Side-chain recognition between a nanobody and a Halosimplex SelT/SelW/SelH family protein

The target was a SelT/SelW/SelH family protein from Halosimplex, or possibly one domain of it: MTTVTLTYCVPCGFRERALDTQEAILTSLEGEIDRFELVMGDHGVFRVEVGDEIVFEKERDTFDVDAIVRNVRGEL

The starting binder was a nanobody (VHH): QVQLQESGGGLVQAGGSLRLSCAASGSIDSSNTRTWYRQAPGKQREWVATMNPEGKTYYASSVEGRFTLSRDNAKNTVYLQMNSLKPEDTAVYYCNLDQGFREYWGQGTQVTVSS

This is the structural model for those sequences.
């Protein structure tokens, strides 16, 4: 079972970006994903995980949705 | 392409004030989000404050009431007014801009608060 999890900071106002990122991932990969979870967080978080693998987080990476989709694909 | 330039950092005594500036240049979309982060030595980058495209502001609990965001749209510049500074506020402060499917970071400005 393949789960993609997108965690975003609610008080930071990151909802629209989170939904756009989810749409980009699903547009390319929904047929290969069993579950997509949106997780409401805080403290500036914006993170994409495939299973236990972090494929994007703001404290480590520069946001680039095309790169995120490629990295999710690479973990499927 | 977007470039961000932070300025206004420096050395200040506890209880003092500084105003940080984040000037954006290049292809700036009016629907951009500006966020300040800070990173103290040996620690993870910490979210400080965000201004959304509508101008609504959000603050980390550790700075709320002491830090205030404002903007000058004509200059594509966001300001972080930091009052009642504490030694714990010592960090490199980074400006972040999100627009479309891209984000951009500045190089950071050092803030040092001495006791």
């Amino acid at each position: 079972m393949t789960t993609v999890t997108l965690t975003y900071c609610v008080p930071c106002g990151f909802r629209e970006r989170a939904l756009d990122t989810q749409e980009a991932i699903l547009t390319s990969l929904e047929g290969e994903i069993d579950r997509f979870e949106l997780v409401m967080g805080d403290h500036g978080v914006f993170r994409v995980e495939v299973g236990d693998e972090i494929v994007f987080e703001k404290e480590r990476d520069t946001f680039d949705v095309d790169a995120i989709v490629r990295n999710v694909r690479g973990e499927l | 392409q977007v470039q961000l330039q932070e300025s206004g950092g420096g050395l200040v005594q506890a209880g003092g004030s500084l105003r940080l500036s984040c000037a954006a240049s290049g292809s700036i979309d009016s629907s951009n989000t500006r966020t300040w982060y800070r990173q103290a030595p040996g620690k993870q980058r910490e979210w400080v404050a965000t201004m959304n495209p509508e101008g609504k502001t959000y603050y980390a609990s550790s700075v709320e009431g002491r830090f205030t965001l404002s903007r000058d749209n004509a200059k594509n510049t966001v300001y972080l007014q930091m009052n009642s500074l504490k030694p714990e506020d010592t960090a490199v402060y980074y400006c972040n801009l999100d627009q479309g499917f891209r984000e951009y970071w500045g190089q950071g400005t050092q803030v040092t608060v001495s006791s």

Residues are numbered sequentially along each chain, without an antibody numbering scheme. All structures and changes in binding were predicted by computation, and none was checked by measurement.

The site had a largely uncharged patch, made of target Pro11, Cys12, Gly13, Phe14, His43 and Gly44, and a charged region that included Arg17, Asp20 and the stretch from Glu57 to Phe63. In the starting nanobody, framework Trp47 and CDR2 residues Thr50 and Tyr58 lay against the patch, while CDR3 residues Asn96, Asp98 and Glu103 converged on target Lys58. Each trial was made on, and compared with, the working design, meaning the best design up to that point.

Trial 1 put phenylalanine in place of binder Tyr58, which rested on target Pro11 and Cys12, and leucine in place of Gln99, a CDR3 residue without a consistent contact. Predicted binding was reduced. The variant could not be placed reliably on the target, so contacts could not explain which loss of a polar group mattered.

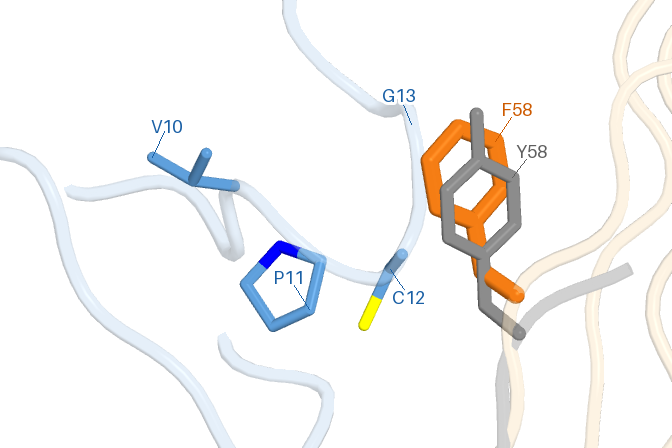
Phenylalanine in place of binder Tyr58 near target Pro11 and Cys12, with the old side chain gray, the new one orange and target residues blue. These views use one predicted model apiece and draw its polar contacts as dashes; the description keeps to bonds found in a majority of the models.

Trial 2 combined tyrosine in place of binder Asn96, a hydrogen-bond partner of target Lys58, with glutamate in place of CDR3 Phe101, which touched target Asp20 and Val65. The pair came out behind in the prediction. No dependable structure emerged, though crowding near the lysine and repulsion between the new glutamate and target Asp20 were both plausible.

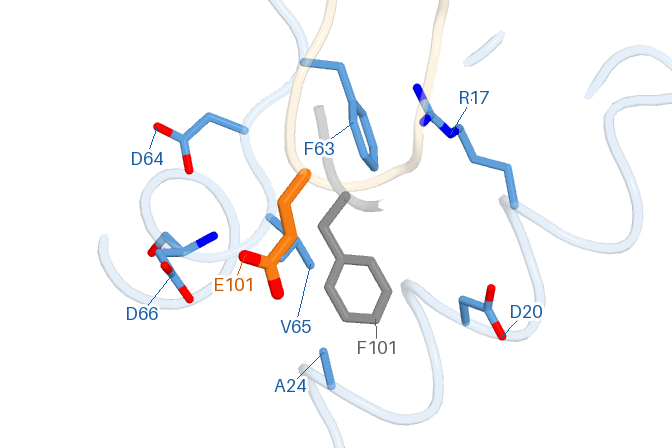
Glutamate in place of binder Phe101, overlaid on the earlier design's pose near target Asp20, Phe63 and Val65.

Trial 3 introduced valine in place of binder Tyr58, over target Pro11 and Cys12, and aspartate in place of binder Glu103. The glutamate had formed a salt bridge with target Lys58, touched Thr62 and Phe63, and hydrogen-bonded to the Phe63 backbone. Predicted binding was improved, and both substitutions entered the working design. The smaller side chains kept their predecessors' contacts, and binder Trp47 gained one with target Glu59. A more compact fit may have helped, but this trial alone could not divide the credit.

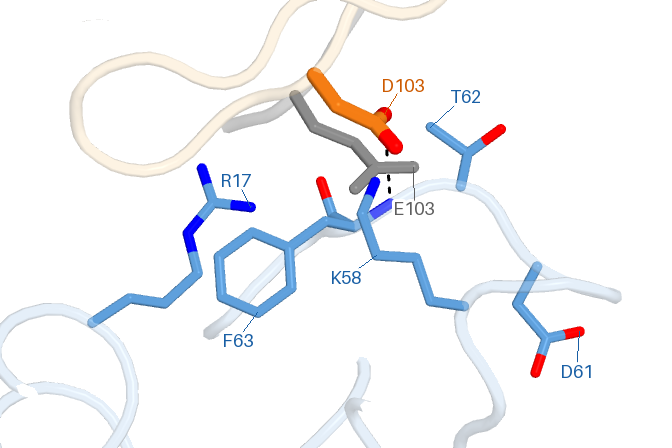
Aspartate in place of binder Glu103, beside target Lys58, Thr62 and Phe63.

Trial 4 placed arginine at binder Thr50, which touched target Cys12, and proline at binder Asp103, the partner of target Lys58, Thr62 and Phe63. Together they were predicted to diminish binding greatly. The bound arrangement was uncertain. A long cation may have fitted poorly against the uncharged patch, and proline could not supply a salt bridge.

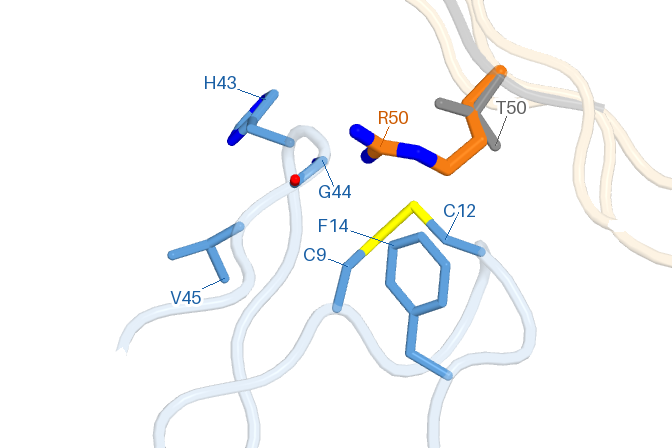
Arginine in place of binder Thr50, overlaid on the earlier design's pose near target Cys12, His43 and Gly44.

Trial 5 altered CDR3 with tyrosine in place of Gly100, whose backbone hydrogen-bonded to target Arg17, and asparagine in place of Phe101, which lay against target Asp20 and Val65. The variant came out ahead in the prediction and became the working design. The tyrosine only grazed target Arg17, and the asparagine settled against target Phe63. Binder Thr33 and Gln44 gained hydrogen bonds to the target's Cys12 backbone and Glu57, respectively, while target Glu59 exchanged contacts with binder Tyr37 and Trp47 for one with Gln44. These scattered changes suggested a shift in how the whole nanobody sat, attributable to neither substitution alone.

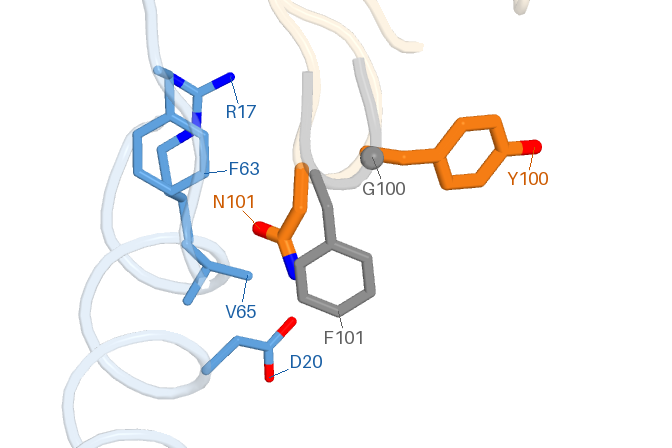
Tyrosine and asparagine in place of binder Gly100 and Phe101, near target Arg17, Asp20, Phe63 and Val65.

Trial 7 and the trials around it are not needed to follow the next pair, which stood on its own. Trial 6 put tryptophan in place of binder Tyr100, at the edge of target Arg17, and asparagine in place of binder Asp103, which paired with target Lys58. Predicted binding was sharply reduced, and no trustworthy pose was obtained. Asparagine resembles aspartate in size but lacks its charge, so a lost salt bridge was a likely cause, although the larger ring could also have contributed.

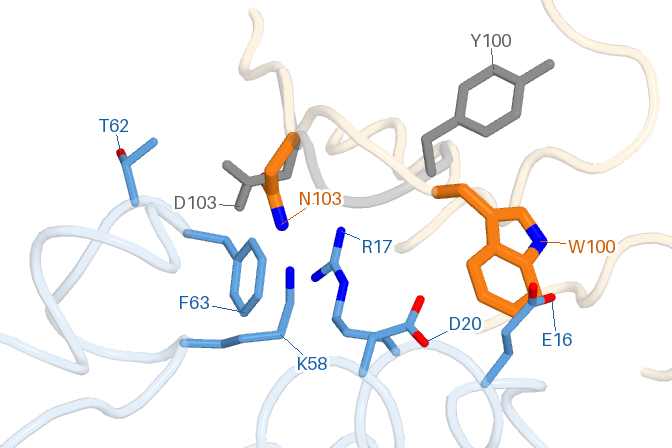
Tryptophan and asparagine in place of binder Tyr100 and Asp103, overlaid on the earlier design's pose near target Arg17, Lys58 and Phe63.

Trial 7 made one substitution in CDR1, isoleucine in place of Thr33. The threonine had hydrogen-bonded to the target's Cys12 backbone and touched Phe14. The change was predicted to boost binding and was carried forward. Isoleucine gave up the hydrogen bond but covered target Gly13 as well as Phe14, and the backbone of binder Tyr100 gained a hydrogen bond to target Arg17. Added nonpolar surface beside an aromatic ring apparently outweighed the lost polar contact.

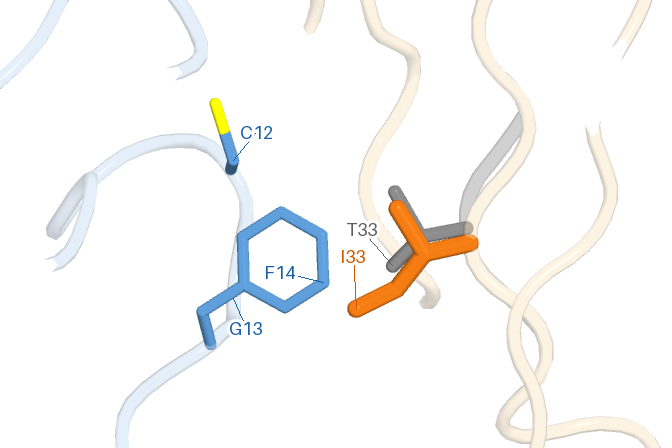
Isoleucine in place of binder Thr33, beside target Cys12, Gly13 and Phe14.

Trial 8 paired leucine in place of binder Ile33, on target Gly13 and Phe14, with glutamine in place of CDR3 Arg102, whose backbone bonded to target Arg17. This variant fell far behind in the prediction. Glutamine preserved the backbone bond, but leucine no longer reached Gly13, and binder Asp98 lost contact with Phe14. Binder Trp47 and Val58 gained contacts with target Cys12. Isoleucine's branch near the backbone may have fitted better, but removal of the arginine could also have been responsible.

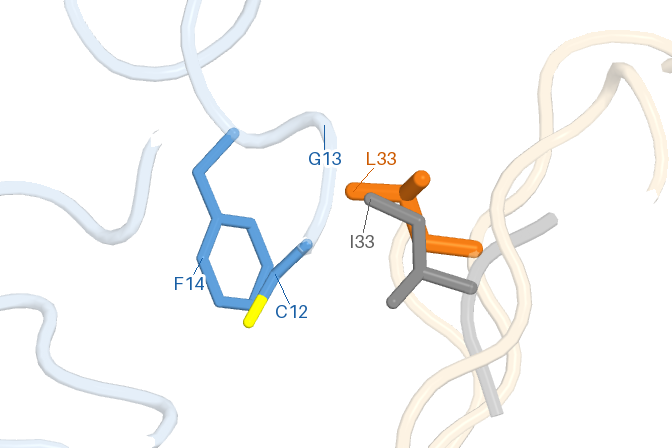
Leucine in place of binder Ile33, beside target Cys12, Gly13 and Phe14.

Trial 9 restored tyrosine in place of binder Val58, which by then touched only target Pro11. Predicted binding was greatly reduced. The ring still met Pro11, and binder Tyr37 gained a contact with target Glu59, but framework Arg45 lost its hydrogen bonds to the target backbone at Lys58 and Asp61. The bulkier residue may have tilted the nanobody, which also suggested that valine had contributed in trial 3.

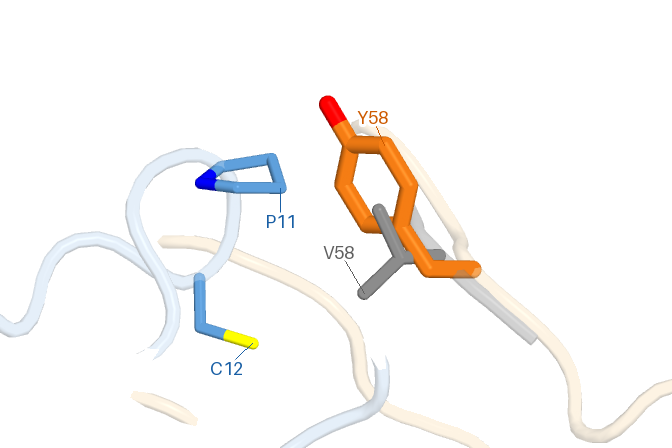
Tyrosine in place of binder Val58, near target Pro11 and Cys12.

Trial 10 put alanine in place of binder Asn101, against target Phe63, and glutamate in place of binder Asp103, against target Lys58, Thr62 and Phe63. Predicted binding was essentially unchanged, and neither substitution was kept. Alanine only brushed target Arg17 and Phe63, while glutamate lost Thr62 but retained the salt bridge and the bond to the Phe63 backbone. Other contacts were both gained and lost. Either acid seemed able to serve at position 103.

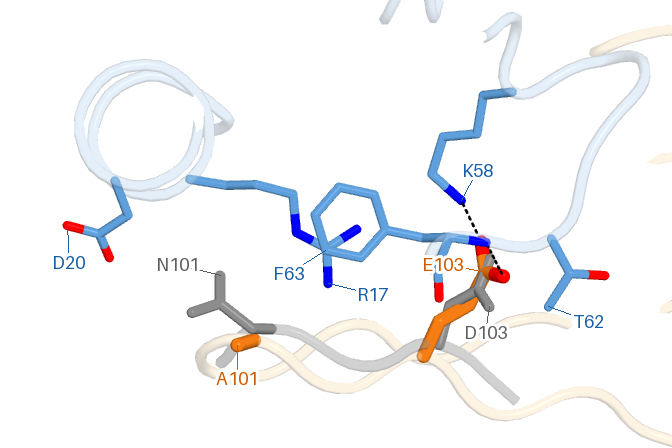
Alanine and glutamate in place of binder Asn101 and Asp103, near target Arg17, Lys58 and Phe63.

Trial 11 introduced serine in place of binder Asp98, which touched target Phe14 and formed salt bridges with Arg17 and Lys58. The prediction came out about level, and the working design kept its aspartate. Serine held only the Phe14 contact, and binder Asn96 and Asp103 lost their hydrogen bonds to the target. Asp103, however, gained a salt bridge with target Arg17, so the remaining acid may have compensated.

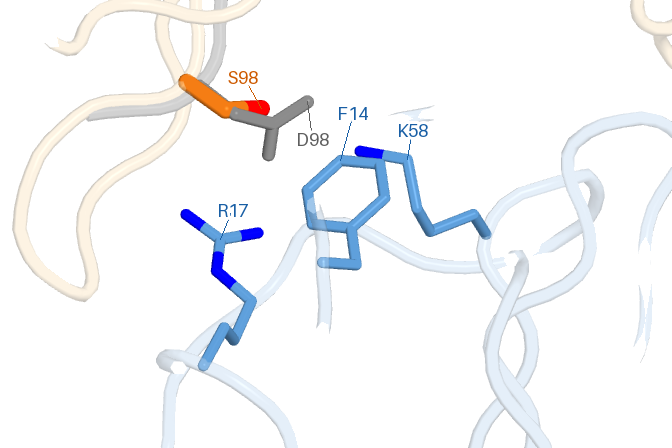
Serine in place of binder Asp98, among target Phe14, Arg17 and Lys58.

Trial 12 combined isoleucine in place of binder Thr50, on target Cys12, with histidine in place of binder Tyr100, whose backbone bonded to target Arg17. The pair was predicted to diminish binding severely. Isoleucine still touched Cys12, but histidine made no lasting contact. Despite some gains elsewhere, binder Gln44 parted from target Glu57 and Glu59, and binder Arg45 from Glu59. Either substitution might have unsettled these framework contacts.

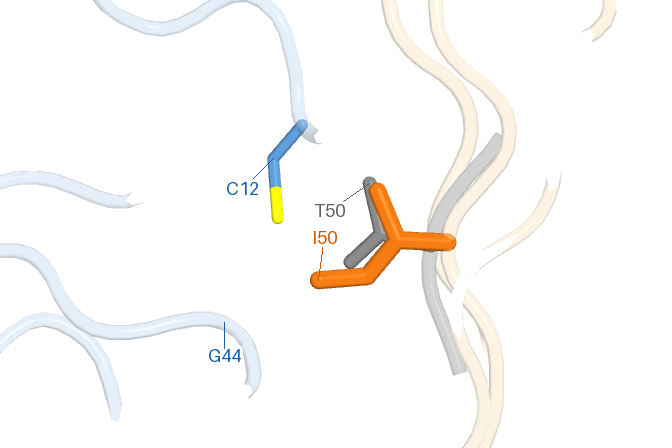
Isoleucine in place of binder Thr50, near target Cys12 and Gly44.

Trial 13 put threonine in place of CDR2 Asn52, which bonded to the target's Pro11 backbone and touched Cys12, and proline in place of binder Asp103, the partner of target Lys58 and Phe63. The variant came out far behind in the prediction, without a well-defined pose. Polar contacts on both sides of the site may have been lost.

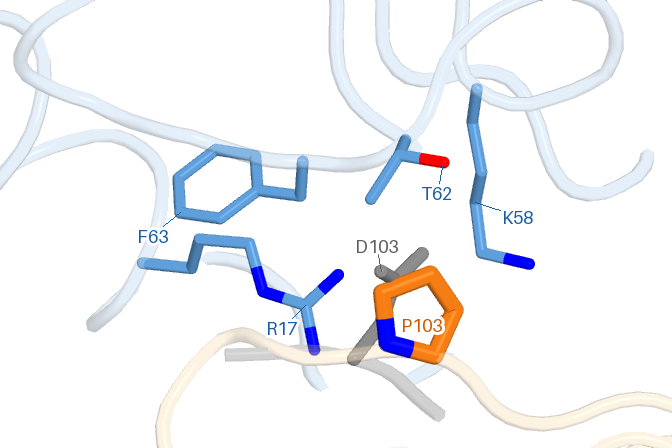
Proline in place of binder Asp103, near target Lys58, Thr62 and Phe63.

Trial 14 tested only valine in place of binder Asp103, which engaged target Lys58, Thr62 and Phe63. Predicted binding was strongly reduced. Valine touched Phe63 but made neither the salt bridge nor the backbone hydrogen bond, and binder Gln44 lost target Glu57 and Glu59. Nonpolar contact appeared to be a poor replacement for the carboxylate.

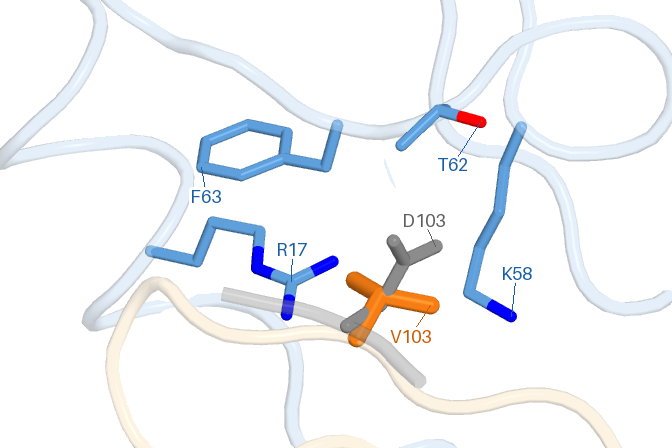
Valine in place of binder Asp103, near target Lys58, Thr62 and Phe63.

Trial 15 isolated tyrosine in place of binder Asn96, which hydrogen-bonded to target Lys58. A large reduction in binding was predicted. Tyrosine bonded to both target Arg17 and Lys58, but binder Asp98 lost its salt bridge to that lysine, and the backbone bond to Arg17 passed from binder Tyr100 to Asn101. The ring probably disrupted a closely arranged polar network, an interpretation consistent with trial 2.

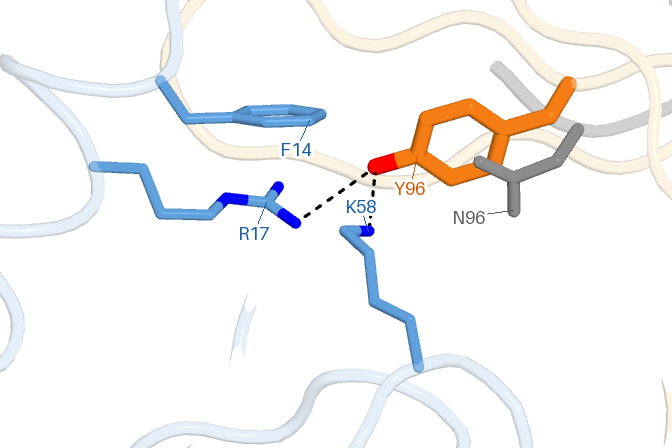
Tyrosine in place of binder Asn96, among target Phe14, Arg17 and Lys58.

Trial 16 introduced proline alone in place of binder Asp103, the acid contacting target Lys58, Thr62 and Phe63. It was predicted to diminish binding greatly. Proline still lay against Thr62 and Phe63, but the salt bridge and hydrogen bond disappeared, as did the backbone bonds from binder Tyr100 and Arg102 to target Arg17. Lost charge was the likely cause shared with valine and asparagine, and proline may also have distorted the loop.

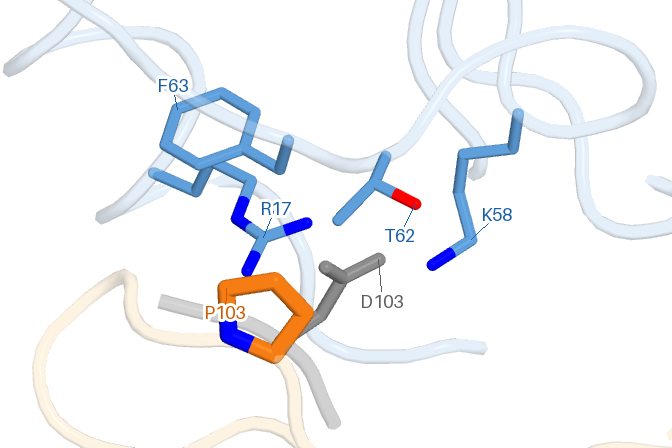
Proline in place of binder Asp103, with target Arg17, Lys58, Thr62 and Phe63.

Trial 17 put alanine in place of binder Val58, which rested on target Pro11. Predicted binding was reduced. Alanine still reached the proline, but binder Asn52 lost its hydrogen bond to that residue's backbone. Taken with the tyrosine result, this suggested that an intermediate size positioned CDR2 best.

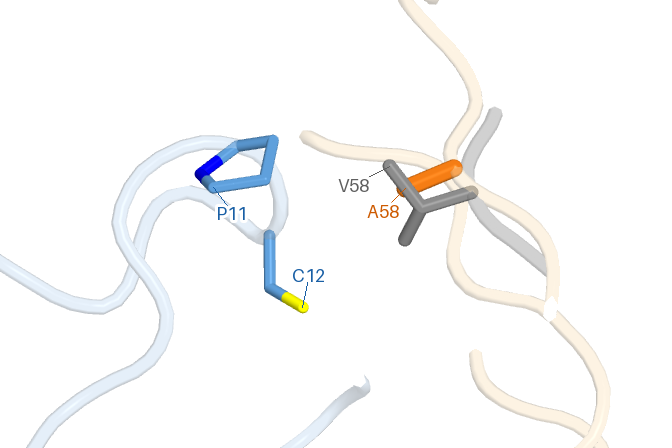
Alanine in place of binder Val58, near target Pro11 and Cys12.

The best design overall was the one reached in trial 7, carrying Ile33, Val58, Tyr100, Asn101 and Asp103. It came out far ahead of the starting nanobody in the prediction, and its interface was modelled with confidence.

Its sequence was: QVQLQESGGGLVQAGGSLRLSCAASGSIDSSNIRTWYRQAPGKQREWVATMNPEGKTVYASSVEGRFTLSRDNAKNTVYLQMNSLKPEDTAVYYCNLDQYNRDYWGQGTQVTVSS

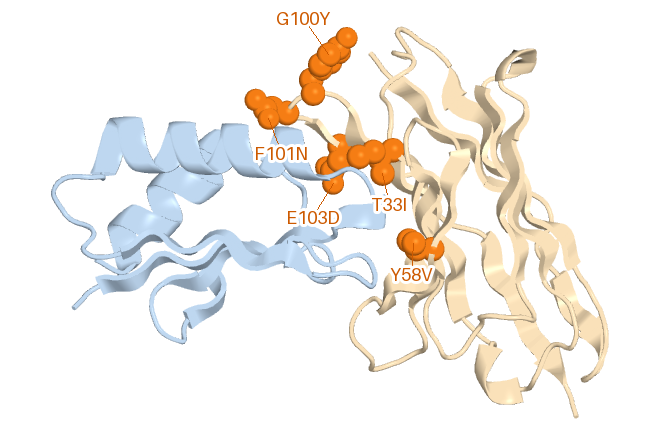
The final complex, with the target pale blue, the binder pale orange and the side chains that differ from the start as orange spheres.

In the target's charged region, the predictions favored an acid at binder position 103, either aspartate or glutamate, to engage target Lys58 and the Phe63 backbone, together with a compact asparagine at 96. The acid at binder position 98 could give way to serine. Binder Tyr100 and Asn101 were favored as a pair, and positions 100 and 102 held target Arg17 through their backbones. Framework Tyr37, Gln44, Arg45 and Trp47 also carried the interface but were never varied.

On the uncharged patch, the predictions favored branched nonpolar side chains of fitting size: binder Ile33 against target Gly13 and Phe14, and binder Val58 against target Pro11. Binder Thr50 and Asn52 seemed worth keeping beside target Cys12, though their replacements, like leucine at 33, were tested only in pairs. The clearest things to avoid in the binder, by these predictions, were an uncharged residue at 103, tyrosine at 96 or 58, and a side chain as small as alanine at 58.